# Designing a minibinder against a DNA endonuclease I-HmuI-like NUMOD-like domain-containing protein

Target sequence: MEKRVHGNTKHGHNPWNGKPSPTYYSWKNMRQRCQNPNNPRFKDWGGRDIRVCNRWKDFSNFLADMGERPKDKTLDRIDNNGNYEPGNCRWTTLEGQIQNRRNQYLFVGINEQGTIIASNNQREFARQHGVHQSAIANCLNGRAKSHKGWRFKRITSLPGEPLRWK

Starting binder sequence: MKTKEEKLIEKHKNGKFLSETPDGELVIIIQSKGKDYRIAKSELEKGNLAAVKEILKDPEALNIAEKASEYFKNQ

Structure prediction before any mutation:
Amino acid sequence: MEKRVHGNTKHGHNPWNGKPSPTYYSWKNMRQRCQNPNNPRFKDWGGRDIRVCNRWKDFSNFLADMGERPKDKTLDRIDNNGNYEPGNCRWTTLEGQIQNRRNQYLFVGINEQGTIIASNNQREFARQHGVHQSAIANCLNGRAKSHKGWRFKRITSLPGEPLRWK
Amino acid sequence: MKTKEEKLIEKHKNGKFLSETPDGELVIIIQSKGKDYRIAKSELEKGNLAAVKEILKDPEALNIAEKASEYFKNQ
Repeated sequence: MEKRVHGNTKHGHNPWNGKPSPTYYSWKNMRQRCQNPNNPRFKDWGGRDIRVCNRWKDFSNFLADMGERPKDKTLDRIDNNGNYEPGNCRWTTLEGQIQNRRNQYLFVGINEQGTIIASNNQREFARQHGVHQSAIANCLNGRAKSHKGWRFKRITSLPGEPLRWK
Repeated sequence: MKTKEEKLIEKHKNGKFLSETPDGELVIIIQSKGKDYRIAKSELEKGNLAAVKEILKDPEALNIAEKASEYFKNQ
């Protein structure tokens, strides 16, 4: 569809080659995986209730907030459990994405005696302390307050977000 | 308070209560790939990860400690 799109440039990108910019594709693909149940990635995004903020329904607002996509970078959420919105998104490298995904497994556990453990491995923690990995996950997801004298919190990837024991 | 310190030492030897050093300073345990690093809670809150020199040689453990430091600074 080489020339039929060039007359509709509301998103503000130059259409002289008939192709939308990498920035526009990043925005479009983000919306597709969050909002289109037929998208192959919907299960992992929209199906997990990951949403796009209302402001970014308009590409011009997305471009104003995020700027142009830099070369060799992709759209990444800082908190992988959060929505696509200003303050939770960045342009980052593949290495940055891999590290951010590793960080989503980070958690802290505290027991009744005050022992504090920061970890990235629920299975190993569970084995070492005689608890169930599923119970750790339930605590981290807010489905349970504690398990066998332990409380657990995610180490948030968003700066300044408080995690309280009460 | 020799009894207090003796109880603390026994807890550390047991390995189930790694919340304090033998000196009674609170610690945070950084668990990575089957390795445990103990850092004084006060040092972690200051961001002074060099207080545990061995953790500087373990990039994954260092990342956990850095994120834990940010977490505890915001408590």

All structures here are computed, and each effect comes from comparing predicted interfaces rather than from measurement.

## Step 1: Q31R+S32D+K33M

Problem: Would I regret ordering the binder with Q31R+S32D+K33M?

Solution: Probably; predicted binding gets far worse. In the working design, Gln31 on the binder's first strand pairs backbones with target Ala118 and hydrogen-bonds to target Ser119 and Gln128, while binder Ser32 and Lys33 contribute little contact. The variant has no reliable placement. Disturbing the glutamine's polar network is a plausible cause, though no swap is tested alone.

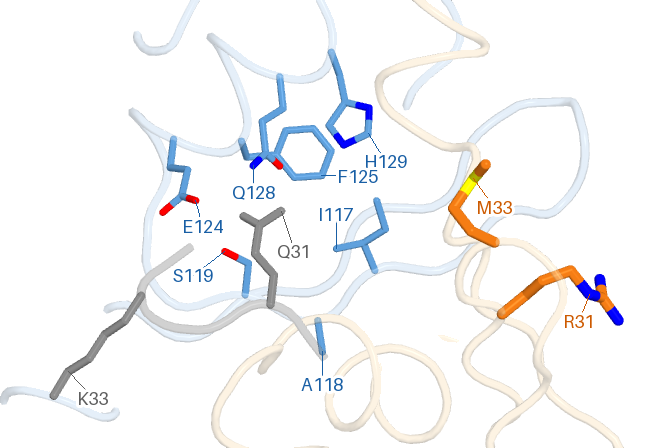
Q31R and K33M overlaid on the earlier pose near target Ser119, Glu124 and Gln128, with old side chains gray, new ones orange and target residues blue. In every panel, a dashed line is a polar contact in that particular model; the description keeps to bonds found in a majority of the models.

## Step 2: Y71E+N74D+Q75L

Problem: Would one expect Y71E+N74D+Q75L to bind less well than the working design?

Solution: Yes, much weaker binding is expected. Binder Tyr71, on the fourth helix, rests against target Val108 and Leu163 and hydrogen-bonds to the latter's backbone. Binder Asn74 and Gln75 are hardly engaged. The variant does not dock convincingly, perhaps because glutamate brings a charge to a greasy patch.

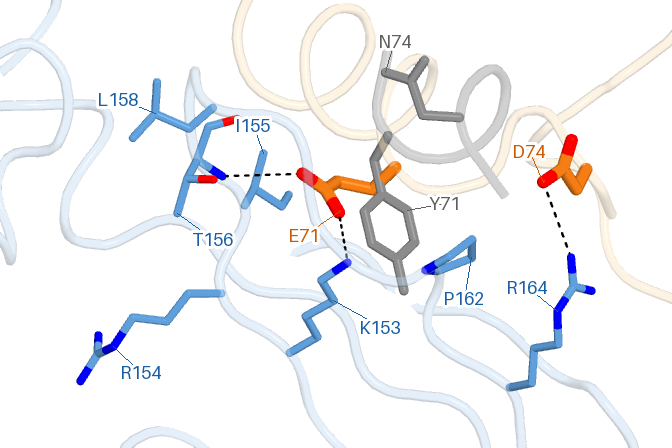
Y71E and N74D with target Lys153, Arg154 and Ile155.

## Step 3: K16V+A68K

Problem: Can I order K16V+A68K without worrying about losing binding?

Solution: No, binding is predicted to drop sharply. Binder Lys16 makes no lasting target contact, while Ala68 in the helix grazes target Ala118 and Ile155. The new complex is uncertain, but a long, charged lysine may fit poorly between those nonpolar residues.

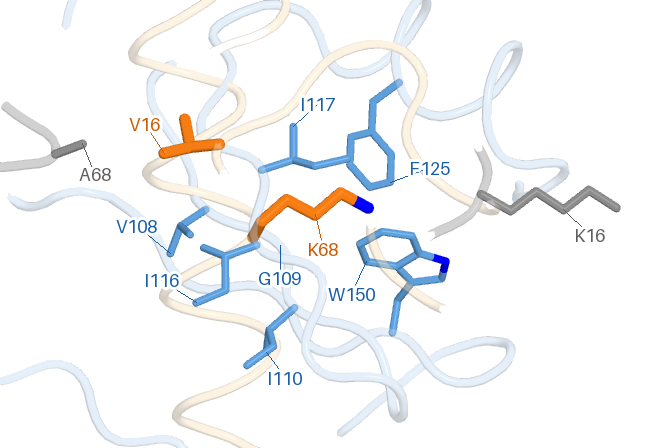
K16V and A68K overlaid on the earlier pose, with target Val108, Ile110 and Ile116.

## Step 4: G34R+N63L

Problem: Is G34R+N63L an order I'd regret?

Solution: Not really; predicted binding is about unchanged, and the working design stays. The binder's loop loses the backbone hydrogen bond from Gly34 to target Glu124. In the helix, Leu63 trades asparagine's bond to target Asn103 for nonpolar contact with target Leu106. The first strand loosens at target Ile116 but gains bonds to target Asn120 and Phe125, so gains and losses may cancel.

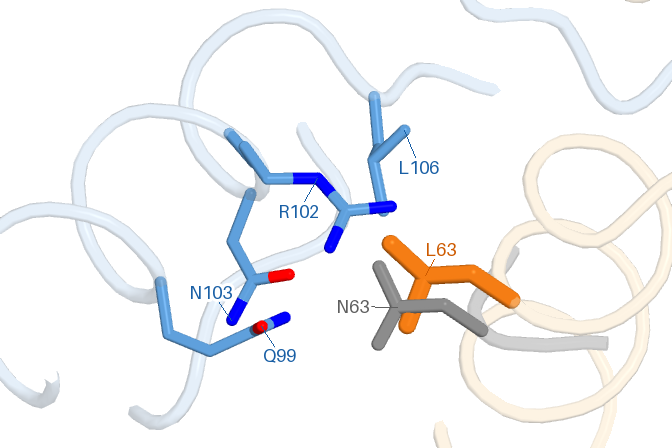
N63L with target Gln99, Arg102, Asn103 and Leu106.

## Step 5: S19L+N63E

Problem: Should one anticipate weaker binding from S19L+N63E?

Solution: Yes, far weaker binding is predicted. Binder Ser19 lies against target Thr115, and binder Asn63 bonds to target Asn103. The variant finds no dependable arrangement. Leucine may crowd the loop, or glutamate may be unwelcome beside target Leu106.

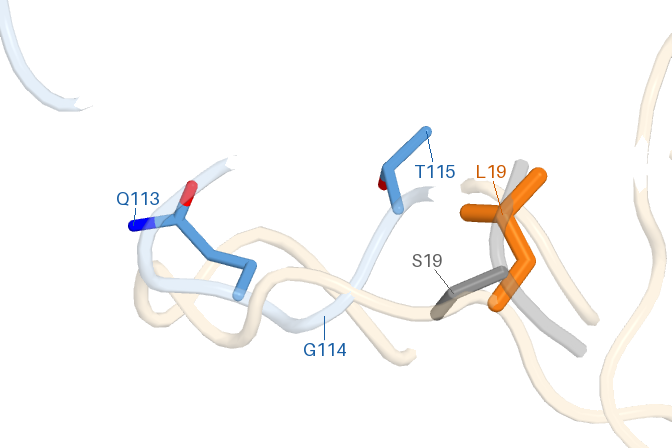
S19L overlaid on the earlier pose, with target Gln113, Gly114 and Thr115.

## Step 6: G34S+I64V

Problem: Can I order G34S+I64V and count on keeping binding?

Solution: No, computed binding falls steeply. Binder Ile64 sits against target Ala118 and Asn120, and binder Gly34 bonds to target Glu124. The variant's contacts cannot be trusted. Since step 4 tolerates losing the glycine, suspicion leans toward the smaller valine leaving a gap.

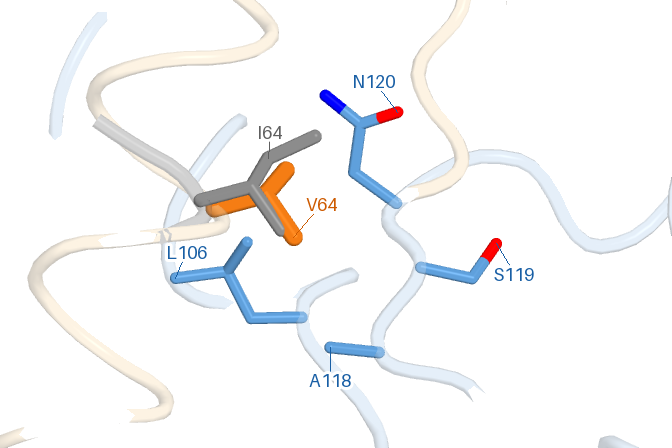
I64V with target Leu106, Ala118, Ser119 and Asn120.

## Step 7: I29L+I30Q+Q75N

Problem: Would I regret ordering I29L+I30Q+Q75N?

Solution: Probably; modelled binding is far worse. Binder Ile29 pairs backbones with target Ile116 and Ala118 and leans on target Ile117, whereas binder Ile30 and Gln75 make only glancing contact. No clear complex emerges. Isoleucine favors strands, so replacing two in a row may undermine the pairing.

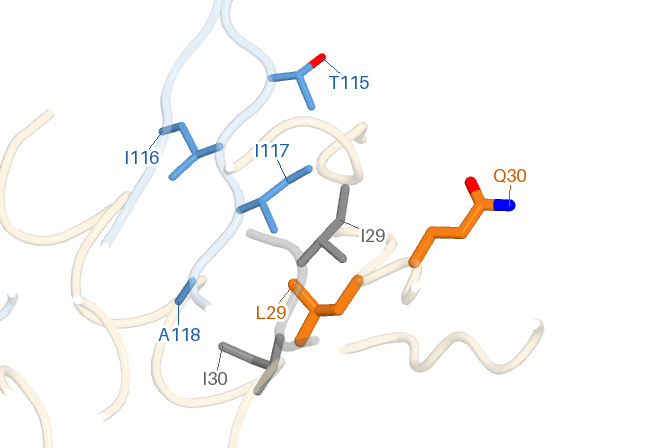
I29L and I30Q overlaid on the earlier pose, with target Thr115 through Ala118.

## Step 8: Y71V+N74D

Problem: Would one expect Y71V+N74D to bind less well?

Solution: Yes, weaker binding is expected. Binder Val71 touches target Ile155 but gives up tyrosine's contacts with target Val108 and Leu163. Binder position 74 has no steady partner before or after. Valine, though nonpolar, is probably too short to cover the patch.

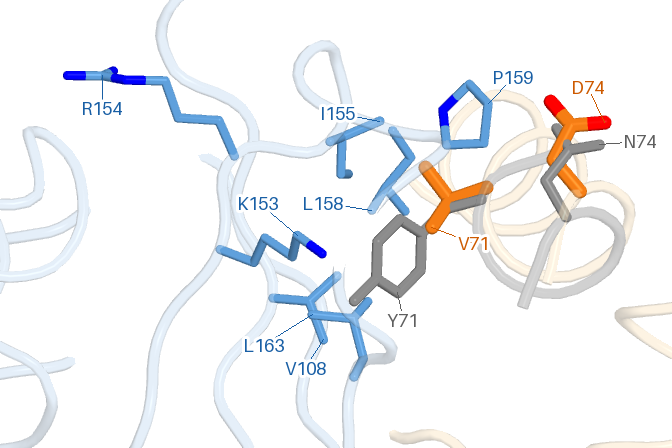
Y71V and N74D with target Val108, Ile155 and Leu163.

## Step 9: F17Y+I30V+Q75N

Problem: Can I order F17Y+I30V+Q75N without risking binding?

Solution: No, a large drop is predicted. Binder position 17 loses its faint touch on target Thr115, and Val30 still grazes target Ala118. Binder Asn75 gains contact with target Gly160 and Pro162, including a bond to the glycine's backbone. Elsewhere, binder Gln31 and Phe72 lose packing against target Ser119 and Val108, respectively. These mixed changes do not readily explain so large a drop.

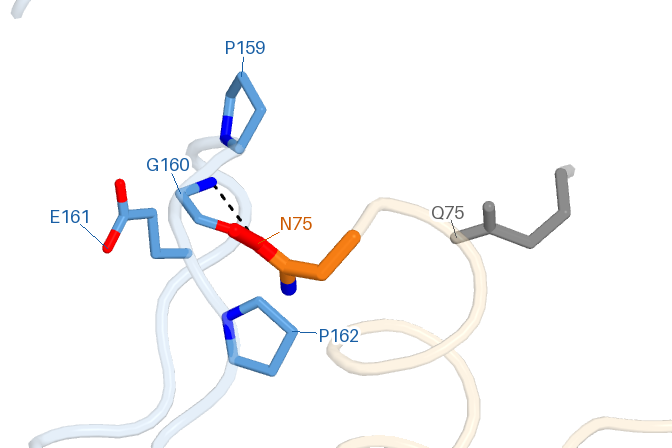
Q75N, with the old binder overlaid on the new pose, beside target Pro159 through Pro162.

## Step 10: I29F+Y71I

Problem: Is I29F+Y71I something I'd regret ordering?

Solution: Probably; predicted binding is much poorer. The swaps alter both the binder's strand at target Ile117 and its helix at target Val108 and Leu163, and the variant cannot be placed reliably. Phenylalanine may crowd the strand, while isoleucine lacks tyrosine's reach.

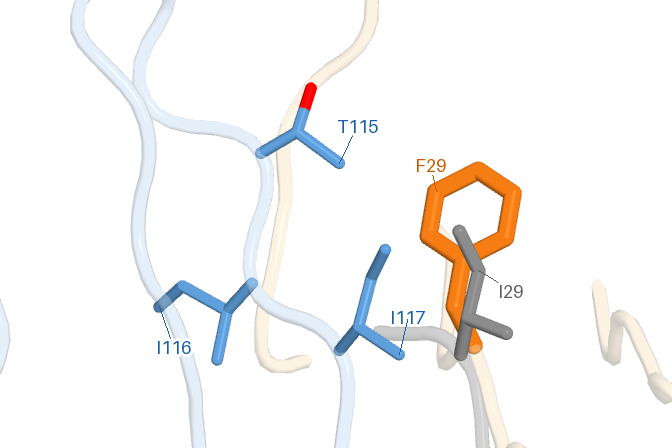
I29F with target Thr115, Ile116 and Ile117.

## Step 11: V27R+E60D+F72L

Problem: Should one anticipate weaker binding from V27R+E60D+F72L?

Solution: Yes, binding is predicted to weaken. Binder Arg27 skims target Ile116 as valine does, and binder Asp60 keeps the hydrogen bond to target Asn120. Binder Leu72, however, loses phenylalanine's hold on target Val108 and Ile116, making the missing ring the likeliest cause.

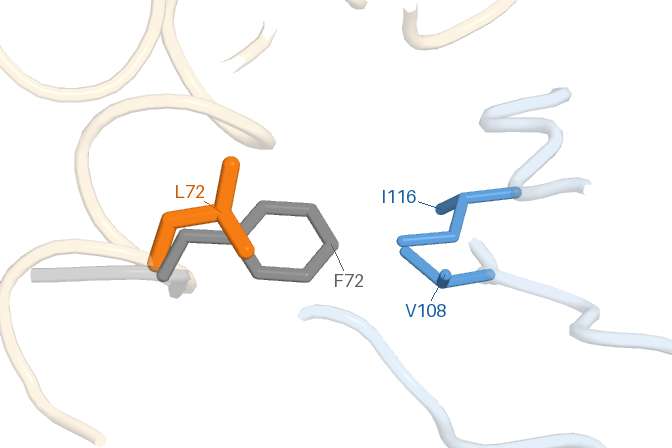
F72L with target Val108 and Ile116.

## Step 12: F17P+N63F

Problem: Can I order F17P+N63F without worrying about losing binding?

Solution: Yes, binding is predicted to improve, and both swaps enter the working design. Binder Pro17 gives up a marginal contact with target Thr115. Binder Phe63 exchanges the bond to target Asn103 for packing against target Gln99, Arg102 and Leu106. A ring can cover both the leucine and the carbon stretches of the polar side chains, which may explain the gain, although proline could also help by stiffening its loop.

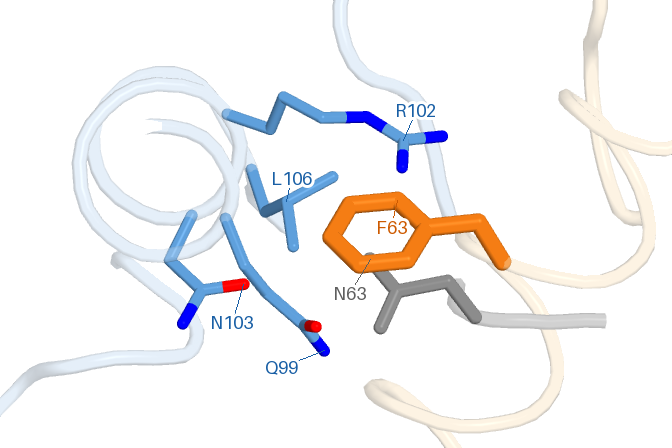
N63F with target Gln99, Arg102, Asn103 and Leu106.

## Step 13: I30V+A68L

Problem: Would I regret ordering I30V+A68L?

Solution: Not really; computed binding is about the same, and neither swap is kept. Binder Leu68 settles against target Ala118 and Ile155, which alanine only brushes, while position 30 stays peripheral. Binder Gln31 trades target Ser119 for Ile117 and His129, and binder Tyr71 leaves target Val108. These shifts may offset the added packing.

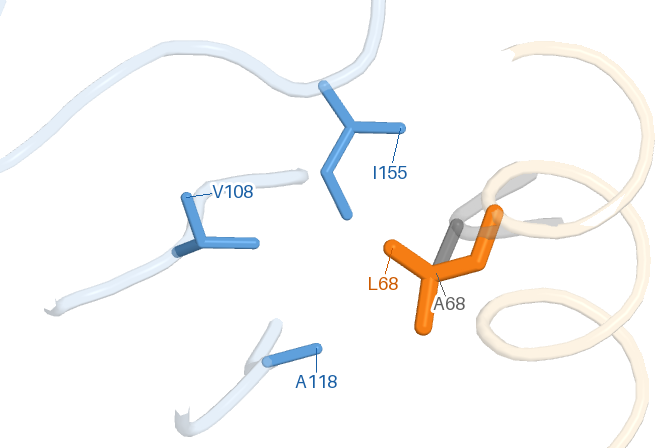
A68L with target Val108, Ala118 and Ile155.

## Step 14: I28L+F63D

Problem: Would one expect I28L+F63D to bind less well than the working design?

Solution: Yes, far weaker binding is expected. Binder Leu28 extends its contact from target Ile116 to Ile117 and Ala118, but binder Asp63 retains only a light touch on target Gln99. The binder shifts, and its Tyr71 loses target Val108. Replacing the ring with a short acid is the likelier culprit, echoing the glutamate in step 5.

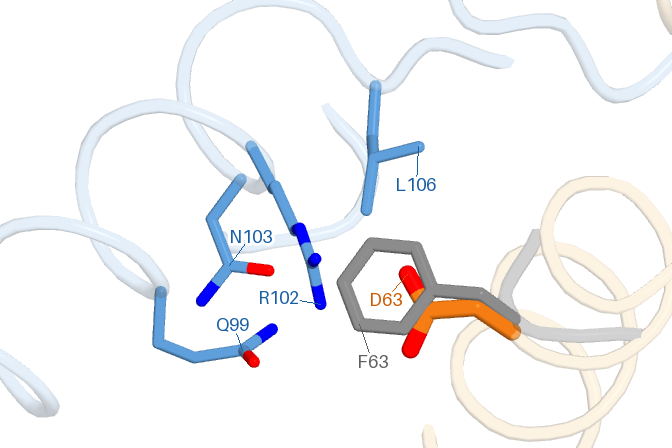
F63D with target Gln99, Arg102, Asn103 and Leu106.

## Step 15: L26P+D36E+Q75R

Problem: Can I order L26P+D36E+Q75R and count on keeping binding?

Solution: Yes, predicted binding improves, and all three swaps are kept. On the binder's second strand, Asp36 only grazes target Gln128, whereas the longer Glu36 hydrogen-bonds to target His129. Binder Arg75 replaces faint loop contacts with bonds to the backbones of target Leu158 and Glu161 and packing against target Gly160 and Pro162. Binder Phe72 also gains target Leu163, and binder Asn74 bonds to the backbone of target Ser157. Longer reach plausibly helps at both sites, though a contribution from binder Pro26, which stays off the target, cannot be excluded.

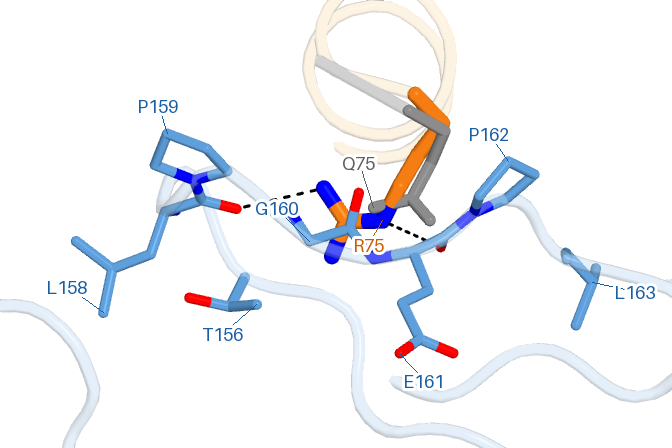
Q75R with target Leu158, Gly160, Glu161 and Pro162.

## The resulting design

The best design carries F17P+L26P+D36E+N63F+Q75R and is predicted to bind far better than the start.

Final sequence: MKTKEEKLIEKHKNGKPLSETPDGEPVIIIQSKGKEYRIAKSELEKGNLAAVKEILKDPEALFIAEKASEYFKNR

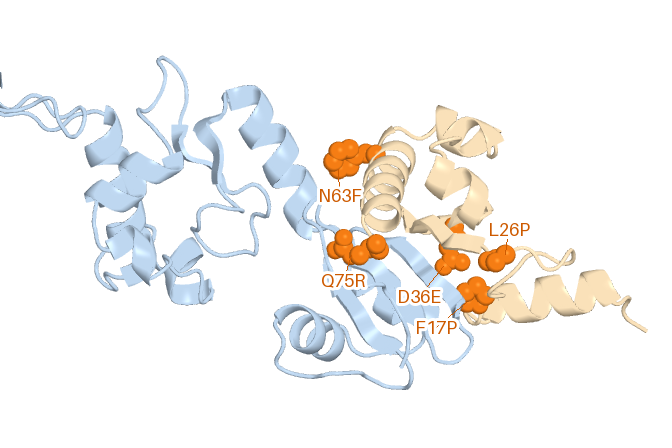
The final complex, with the target pale blue, the binder pale orange and side chains that differ from the start as orange spheres.

## What this target wants

The predictions favor a binder strand paired with target Ile116 through Ala118, with a strand-forming isoleucine at binder position 29 and a hydrogen-bonding glutamine at 31. Along the binder's helix they favor large nonpolar side chains: Phe63 over target Leu106, Ile64 against target Ala118, and aromatic Tyr71 and Phe72 around target Val108. At the edges they favor long polar side chains, with binder Glu36 reaching target His129 and binder Arg75 donating hydrogen bonds to the target's loop backbone.

They disfavor designs with an acid at binder position 63, lysine at 68, smaller residues at 64, 71 or 72, or replacements at 29 and 31. Because the swaps always come in groups, each single-position preference remains an inference.